# A nanobody against a helix-and-strand site on a DNA methylase domain-containing protein

The target, a DNA methylase adenine-specific domain-containing protein (possibly just one domain of it), posed a problem of mixed chemistry. A helix bearing leucines, alanine and arginines lay beside strands and an acidic loop, so a binder had to reconcile nonpolar surface, backbone polar groups and charges of both signs. Every structure and binding effect described here was computed, and none of the binders was made or assayed.

Target sequence: MVAHTIYAIIWEDIIRNITPCDDYELANRLARASHGNNAYAVECTQYSCKIGGRYVGGEFYEEDGVTRVRYIPTMEQQLAQLQAENAELTIALADMIGGVSI

Starting nanobody: QVQLQESGGGLVQPGGSLRLSCAASGRTSSIYLMGWFRQAPGKGREFVASIKSDGSYTDYTDSVKGRFTISRDNAKNTMYLQMNNLKPEDTATYYCARFDLSNLGQPRSELEHWGQGTQVTVSS

Backbone model:
Amino acid sequence: MVAHTIYAIIWEDIIRNITPCDDYELANRLARASHGNNAYAVECTQYSCKIGGRYVGGEFYEEDGVTRVRYIPTMEQQLAQLQAENAELTIALADMIGGVSI
Amino acid sequence: QVQLQESGGGLVQPGGSLRLSCAASGRTSSIYLMGWFRQAPGKGREFVASIKSDGSYTDYTDSVKGRFTISRDNAKNTMYLQMNNLKPEDTATYYCARFDLSNLGQPRSELEHWGQGTQVTVSS
């Protein structure tokens, strides 16, 4: 199956490129080939990263270095979250009904 | 358009040697990375070795270090993989690949180009 994974290529804490690649090892080897041994790649498929942004302390930032980049959940993750919230509401409703007294 | 042609595969006994060649058509663009990947039946494609077009960078996967040597001929636009002390676990289809580093960020068809593969079989 073709995966549409996207990697940010990081050098000197700056996102220098954002490139499709479905292999973590290859992405890191491309980063080093492009910018030298201090460059590396981080998967950013579910982040709204841009070239010129920052990657510091394991977090993506916009170009200002302080505004965190937004995480974009998949449809499956969004569905799972909604199902969990629905189950929680169902339990809360059951508690309300079961706790009702005169 | 870049075309890659592998040659030099074959059947060899354990401990033997083979030399793979990858010829690229025509003289081409500025800086690129060429490499060898391999795929055994039932496994994913794995990186073997790479070399940058200007000769400034070579890289190897750990399992082939000291046994395989990647090189290129500056005049012929040809990459080689010298494979020594071959082992049964080296058996795979070997693919030549080229990555045009100026096309990072572009669709993969503009970034990466692949040959059709050559079979290497290491068996008694």

Numbering is sequential along each chain, without an antibody scheme. Each trial changed the nanobody and was compared with the parent, the best design up to that point.

## Trial 1: p.Lys52Asn

Lys52, in CDR2, hydrogen-bonded to the backbone of target Ala33. With asparagine, the nanobody was far less likely to bind, by the model, and had no reliable pose. The shorter, neutral side chain probably could not reach that backbone.

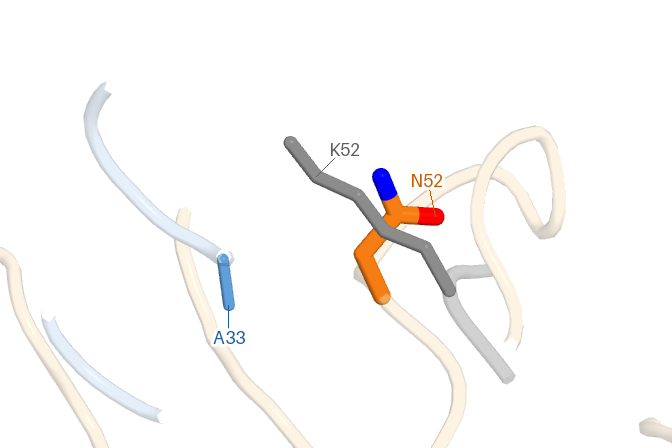
The p.Lys52Asn change near target Ala33, with the old side chain gray, the new one orange and the target blue. Throughout, dashed lines are the polar contacts of just the one model drawn; only those that persist from model to model count as bonds in the text.

## Trial 2: p.Ser102Leu

Ser102, in CDR3, made no steady contact with the target. Leucine was predicted to be very harmful, leaving the complex poorly defined. No lost contact explained this, although the added bulk may have disturbed the loop.

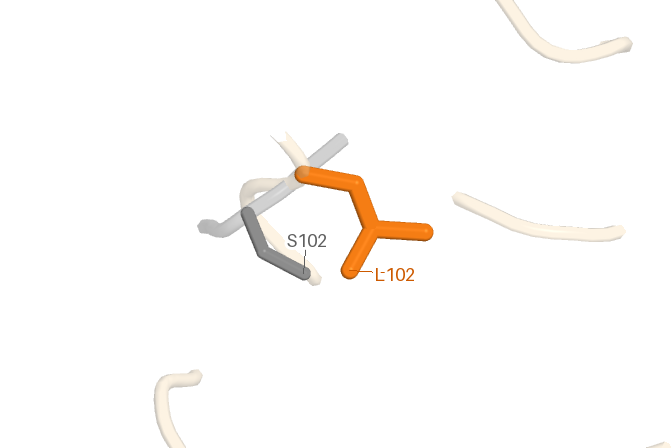
The p.Ser102Leu change on the parent's pose, with no target residue near enough to draw.

## Trial 3: p.Asp59Pro

Asp59, in CDR2, formed salt bridges with Arg29 and Arg32 on the target helix. Proline was predicted to diminish binding sharply, and no convincing arrangement emerged. It removed the arginines' countercharge and may also have distorted the nanobody backbone.

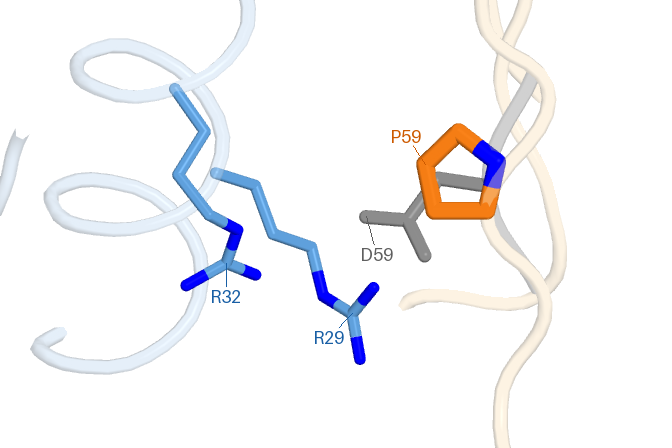
The p.Asp59Pro change on the parent's pose, beside target Arg29 and Arg32.

## Trial 4: p.Gly105Phe

Gly105, in CDR3, hydrogen-bonded through its backbone to target Thr19. The phenylalanine variant badly underperformed in silico and could not be placed with confidence. The position may have needed glycine's small size or its unusual backbone freedom.

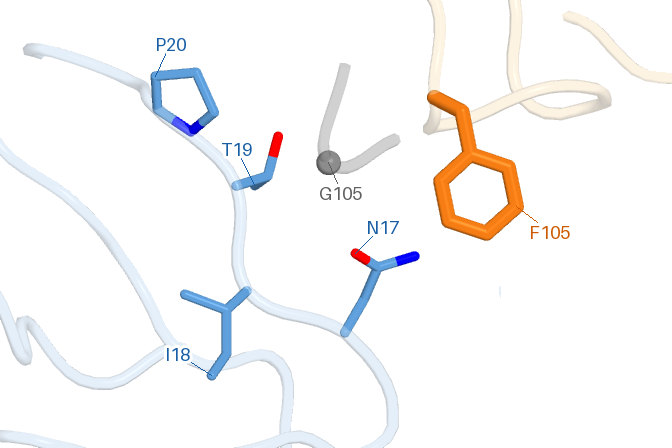
The p.Gly105Phe change on the parent's pose, by target Asn17 to Pro20.

## Trial 5: p.Phe99Trp

Phe99, in CDR3, rested against Leu26 and Leu30 of the target helix. Tryptophan was predicted to be severely damaging. The binding geometry became uncertain, perhaps because the larger ring did not fit a space suited to a phenyl group.

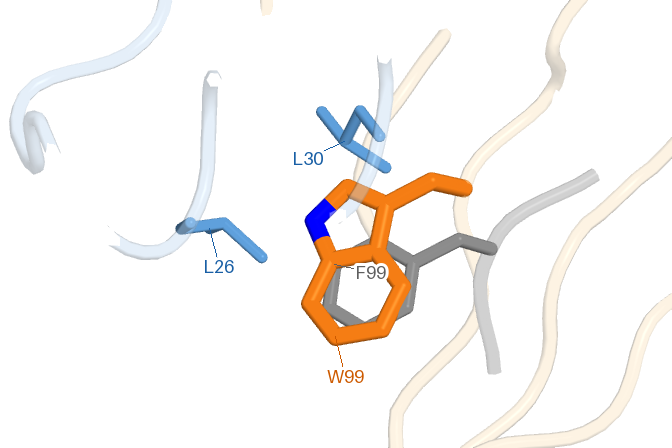
The p.Phe99Trp change beside target Leu26 and Leu30.

## Trial 6: p.Tyr57Met

Tyr57, in CDR2, lay against target Arg32 and Ala33. Methionine made the nanobody much less likely to bind, by the model, with no settled pose. A flat aromatic ring can shelter an arginine, and a flexible thioether was probably a poor substitute.

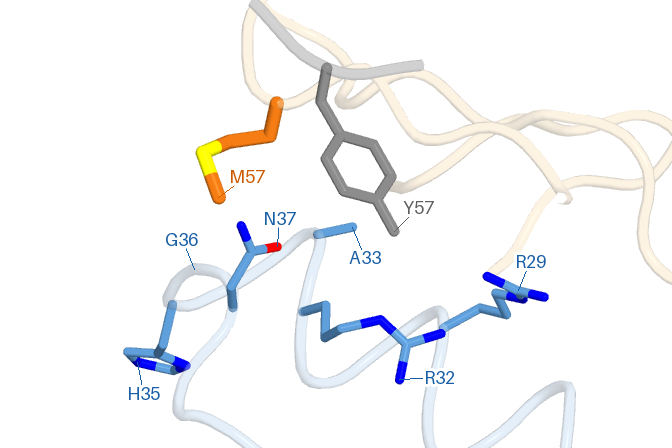
The p.Tyr57Met change near target Arg29, Arg32 and Ala33.

## Trial 7: p.Leu104Met

Leu104, in CDR3, touched Ile9 and Thr19 on the target's strands. Methionine was predicted to be highly harmful, and the docking was unresolved. Since both residues are nonpolar, leucine's branched shape may have mattered.

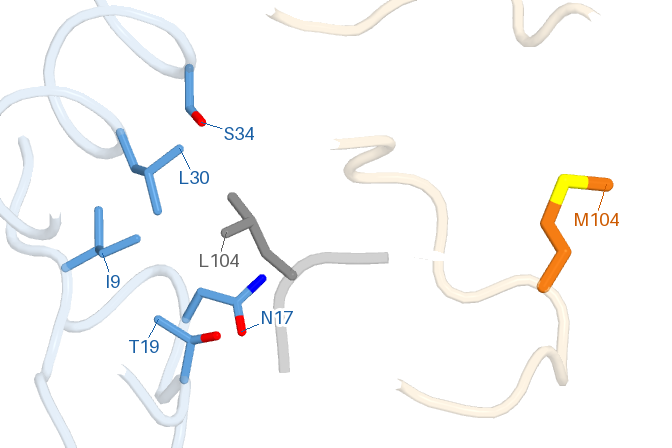
The p.Leu104Met change on the parent's pose, near target Ile9, Thr19 and Leu30.

## Trial 8: p.Leu33Phe

Leu33, in CDR1, sat against the target's Ala33. A steep fall in binding was predicted for phenylalanine, which yielded no dependable complex. Alanine lets a partner come close to the helix, and a rigid ring may have obstructed that approach.

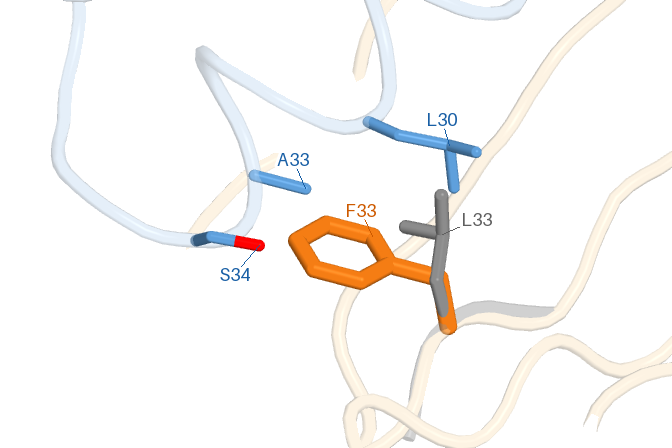
The p.Leu33Phe change on the parent's pose, by target Leu30, Ala33 and Ser34.

## Trial 9: p.Phe99Met

Methionine replaced the ring that covered target Leu26 and Leu30. This variant fell far short of the parent in silico and lacked a credible pose. With the tryptophan result, this suggested that the leucines favored phenylalanine's particular size and shape.

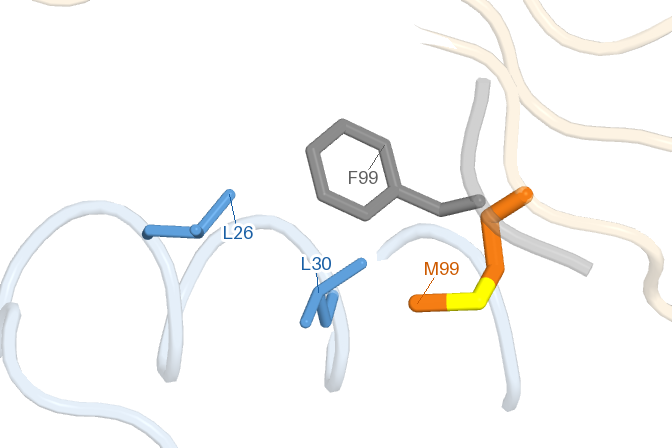
The p.Phe99Met change on the parent's pose, beside target Leu26 and Leu30.

## Trial 10: p.Gly105Ser

Serine added a small side chain to the glycine whose backbone bonded to target Thr19. It was predicted to be very damaging, and the placement became doubtful. Even a small addition may have crowded the loop or restricted its conformation.

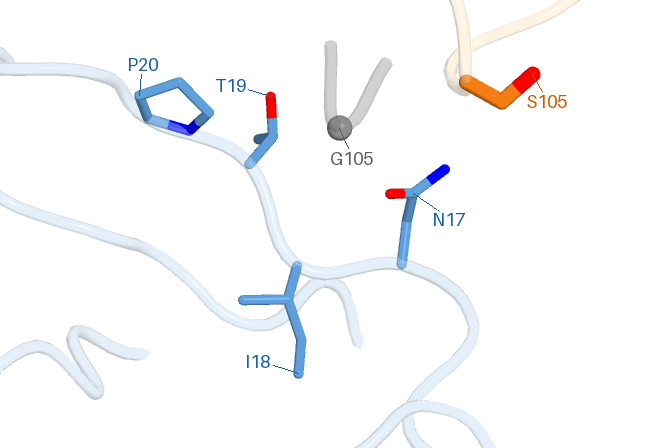
The p.Gly105Ser change on the parent's pose, by target Asn17 to Pro20.

## Trial 11: p.Thr58Ile

Thr58, in CDR2, had no steady target contact. Isoleucine was predicted to boost binding, and the variant became the parent. It made no steady contact either, so the gain lacked a direct explanation. Isoleucine may have steadied the segment carrying the nanobody's Tyr57 and Asp59.

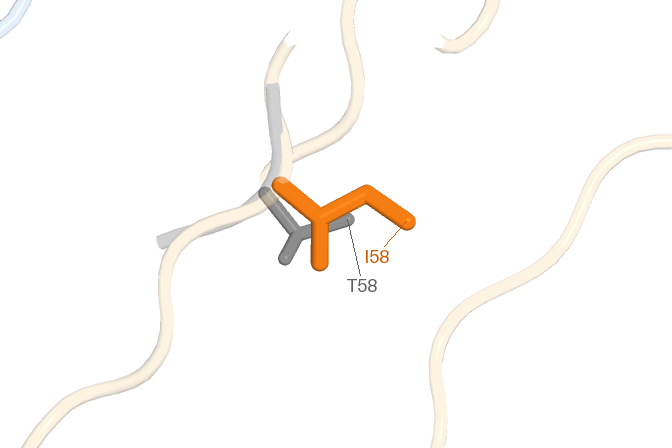
The p.Thr58Ile change, with no target residue near enough to draw.

## Trial 12: p.Arg108Pro

Arg108, in CDR3, leaned on target Pro20 and Asp22 and formed a salt bridge with the latter. The proline variant greatly underperformed in silico. The pose shifted and Pro108 touched only Pro20, so the lost charge pair was a likely cause, possibly together with a stiffened backbone.

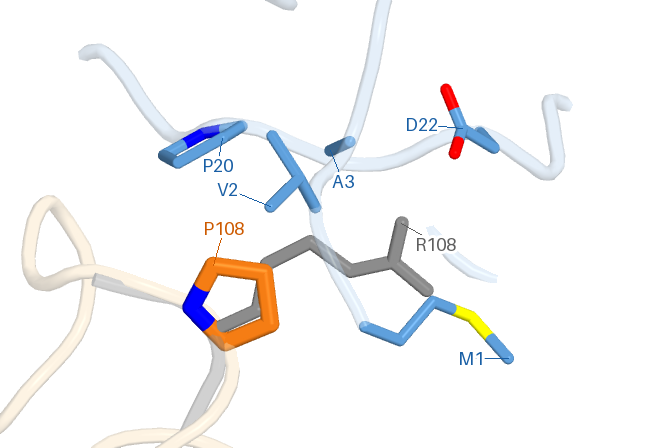
The p.Arg108Pro change near target Pro20 and Asp22.

## Trial 13: p.Leu104Gly

Glycine removed the side chain that met target Ile9 and Thr19. The change was predicted to be seriously harmful. Gly104 made no steady contact, while the nanobody's Leu101 left target Ala33 and Gly105 lost its bond to Thr19. A new backbone bond from Ser102 to target Asn17 and contact between Leu111 and target Pro20 apparently did not compensate. The leucine had probably helped to position the whole loop.

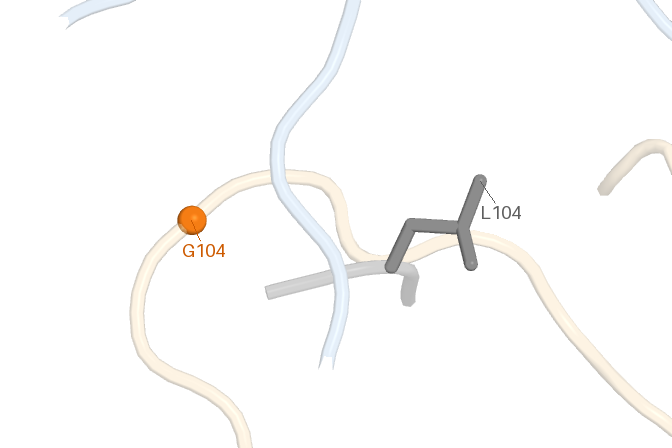
The p.Leu104Gly change, with the parent laid onto the new pose and no target residue near enough to draw.

## Trial 14: p.Gly105Tyr

Tyrosine replaced the glycine that hydrogen-bonded to target Thr19. By the model, binding became far less likely, and no trustworthy pose remained. Small, large, polar and nonpolar replacements had now fared alike, pointing to a need for glycine itself.

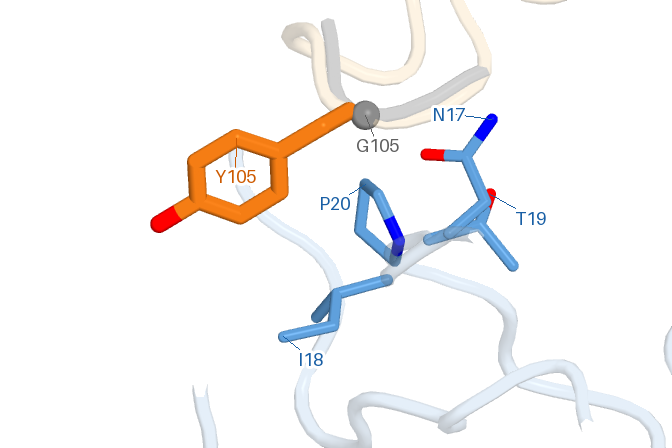
The p.Gly105Tyr change by target Asn17 to Pro20.

## Trial 15: p.Leu33Met

Methionine replaced the CDR1 leucine that touched target Ala33. It was predicted to be tolerated, without a clear gain, and the parent was retained. Met33 kept that contact and also reached target Arg29. Its flexible chain presumably adapted where phenylalanine could not.

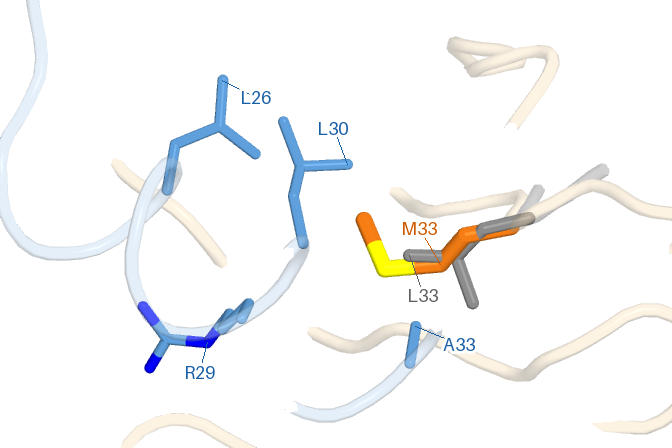
The p.Leu33Met change near target Leu26, Arg29, Leu30 and Ala33.

## Trial 16: p.Leu101Ile

Leu101, in CDR3, also nestled against target Ala33. Its isomer was predicted to diminish binding greatly, and the complex lost definition. Moving the branch closer to the backbone may have spoiled a close fit to the helix.

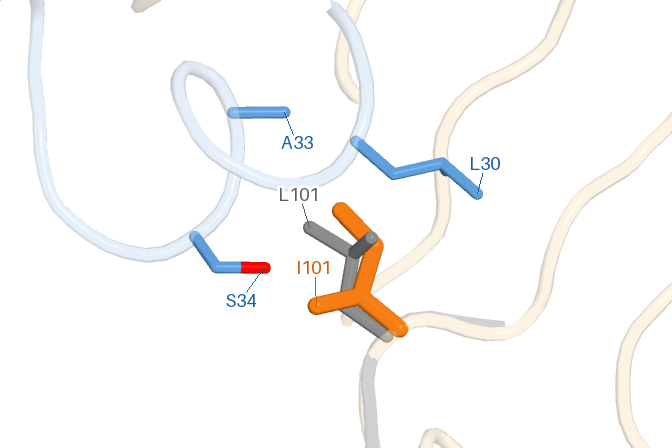
The p.Leu101Ile change near target Leu30, Ala33 and Ser34.

## Trial 17: p.Leu111Tyr

Leu111, in CDR3, only grazed target Thr19 and Pro20. Tyrosine was predicted to be advantageous and was carried forward alongside Ile58. Tyr111 lay against target Thr19 and Leu30 and hydrogen-bonded to the backbone of Pro20. Spanning strand and helix while adding a polar anchor probably explained the gain.

Its neighbors also adjusted. Leu104 left target Ile9 and took over from Gly105 in bonding through its backbone to Thr19. Arg108 no longer leaned on target Asp22 but kept the salt bridge.

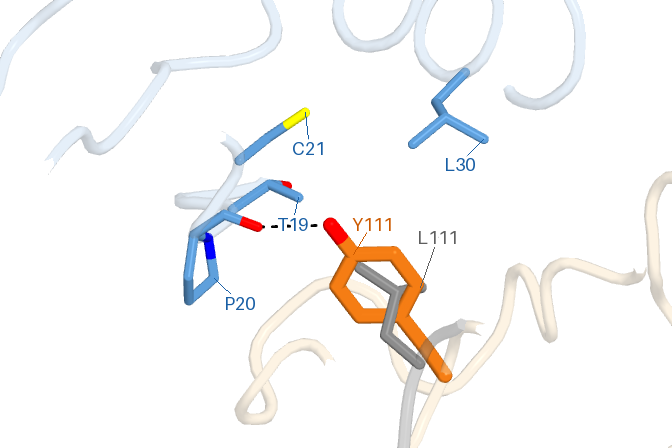
The p.Leu111Tyr change among target Thr19, Pro20, Cys21 and Leu30.

## Trial 18: p.Arg108Pro

Proline was tried in the new parent, where Arg108 was paired with target Asp22. The change was again predicted to be very damaging, this time with no reliable pose. Tyr111 apparently could not offset the missing charge or the constrained backbone.

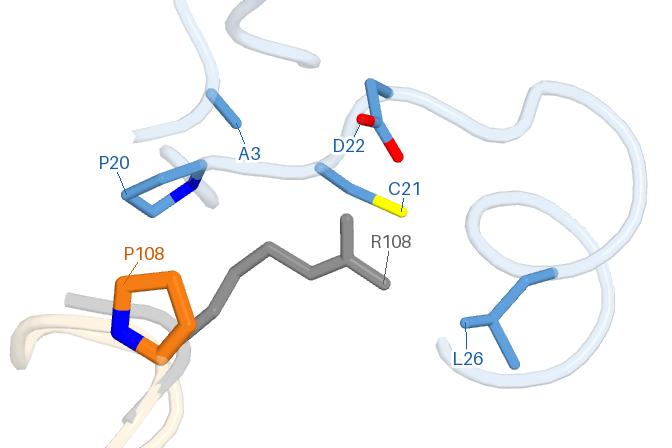
The p.Arg108Pro change on the parent's pose, near target Pro20, Asp22 and Leu26.

## Trial 19: p.Asn103Leu

Asn103, in CDR3, made no steady target contact. Leucine was predicted to be harmless but no improvement, so the parent stood. Leu103 likewise stayed clear of the target. The backbone bond of Leu104 moved from target Thr19 to Asn17, Gly105 regained its bond to Thr19, and Leu104 and Tyr111 stopped resting on Thr19. These exchanges may have roughly cancelled.

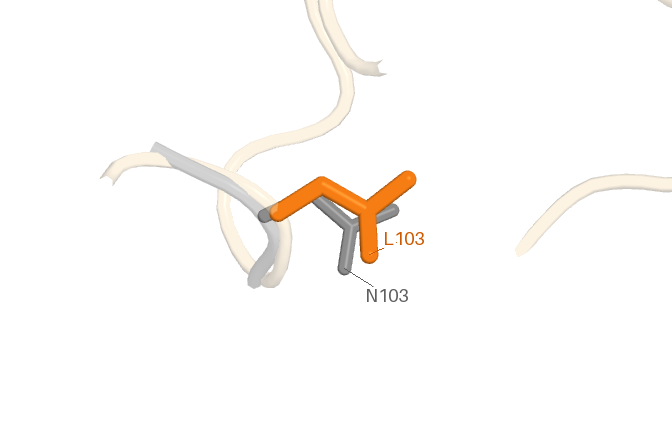
The p.Asn103Leu change, with no target residue near enough to draw.

## The resulting design

The best design combined p.Thr58Ile and p.Leu111Tyr. It far outperformed the starting nanobody in silico, although its predicted interface was only moderately confident.

Final nanobody: QVQLQESGGGLVQPGGSLRLSCAASGRTSSIYLMGWFRQAPGKGREFVASIKSDGSYIDYTDSVKGRFTISRDNAKNTMYLQMNNLKPEDTATYYCARFDLSNLGQPRSEYEHWGQGTQVTVSS

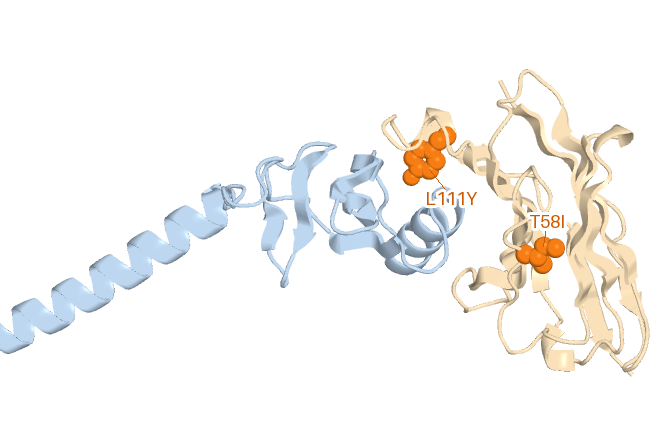
The whole final complex, with the target pale blue, the nanobody pale orange and the changed side chains as orange spheres.

## What the target wanted from a binder

Along the target helix, the predictions favored closely fitted nonpolar groups: Phe99 over Leu26 and Leu30, and Leu101 with leucine or methionine at nanobody position 33 against Ala33. They also favored the long Lys52 for that alanine's backbone, the aromatic Tyr57 against Arg32 and the acidic Asp59 opposite Arg29. Framework Phe47 also met Arg29 but was never varied.

On the strand and loop side, the predictions favored Leu104 at target Thr19 and Leu30, the basic Arg108 opposite Asp22, and Tyr111, which combined a ring with a hydrogen bond to the Pro20 backbone. Away from direct contact, they favored isoleucine at nanobody position 58 and retention of Gly105.

The predictions argued against proline in place of either salt-bridging residue, a rigid ring at nanobody position 33, leucine at 102 and any side chain tried at 105. They also discouraged seemingly mild swaps at 99, 101 and 104, where shape appeared to matter as well as hydrophobicity.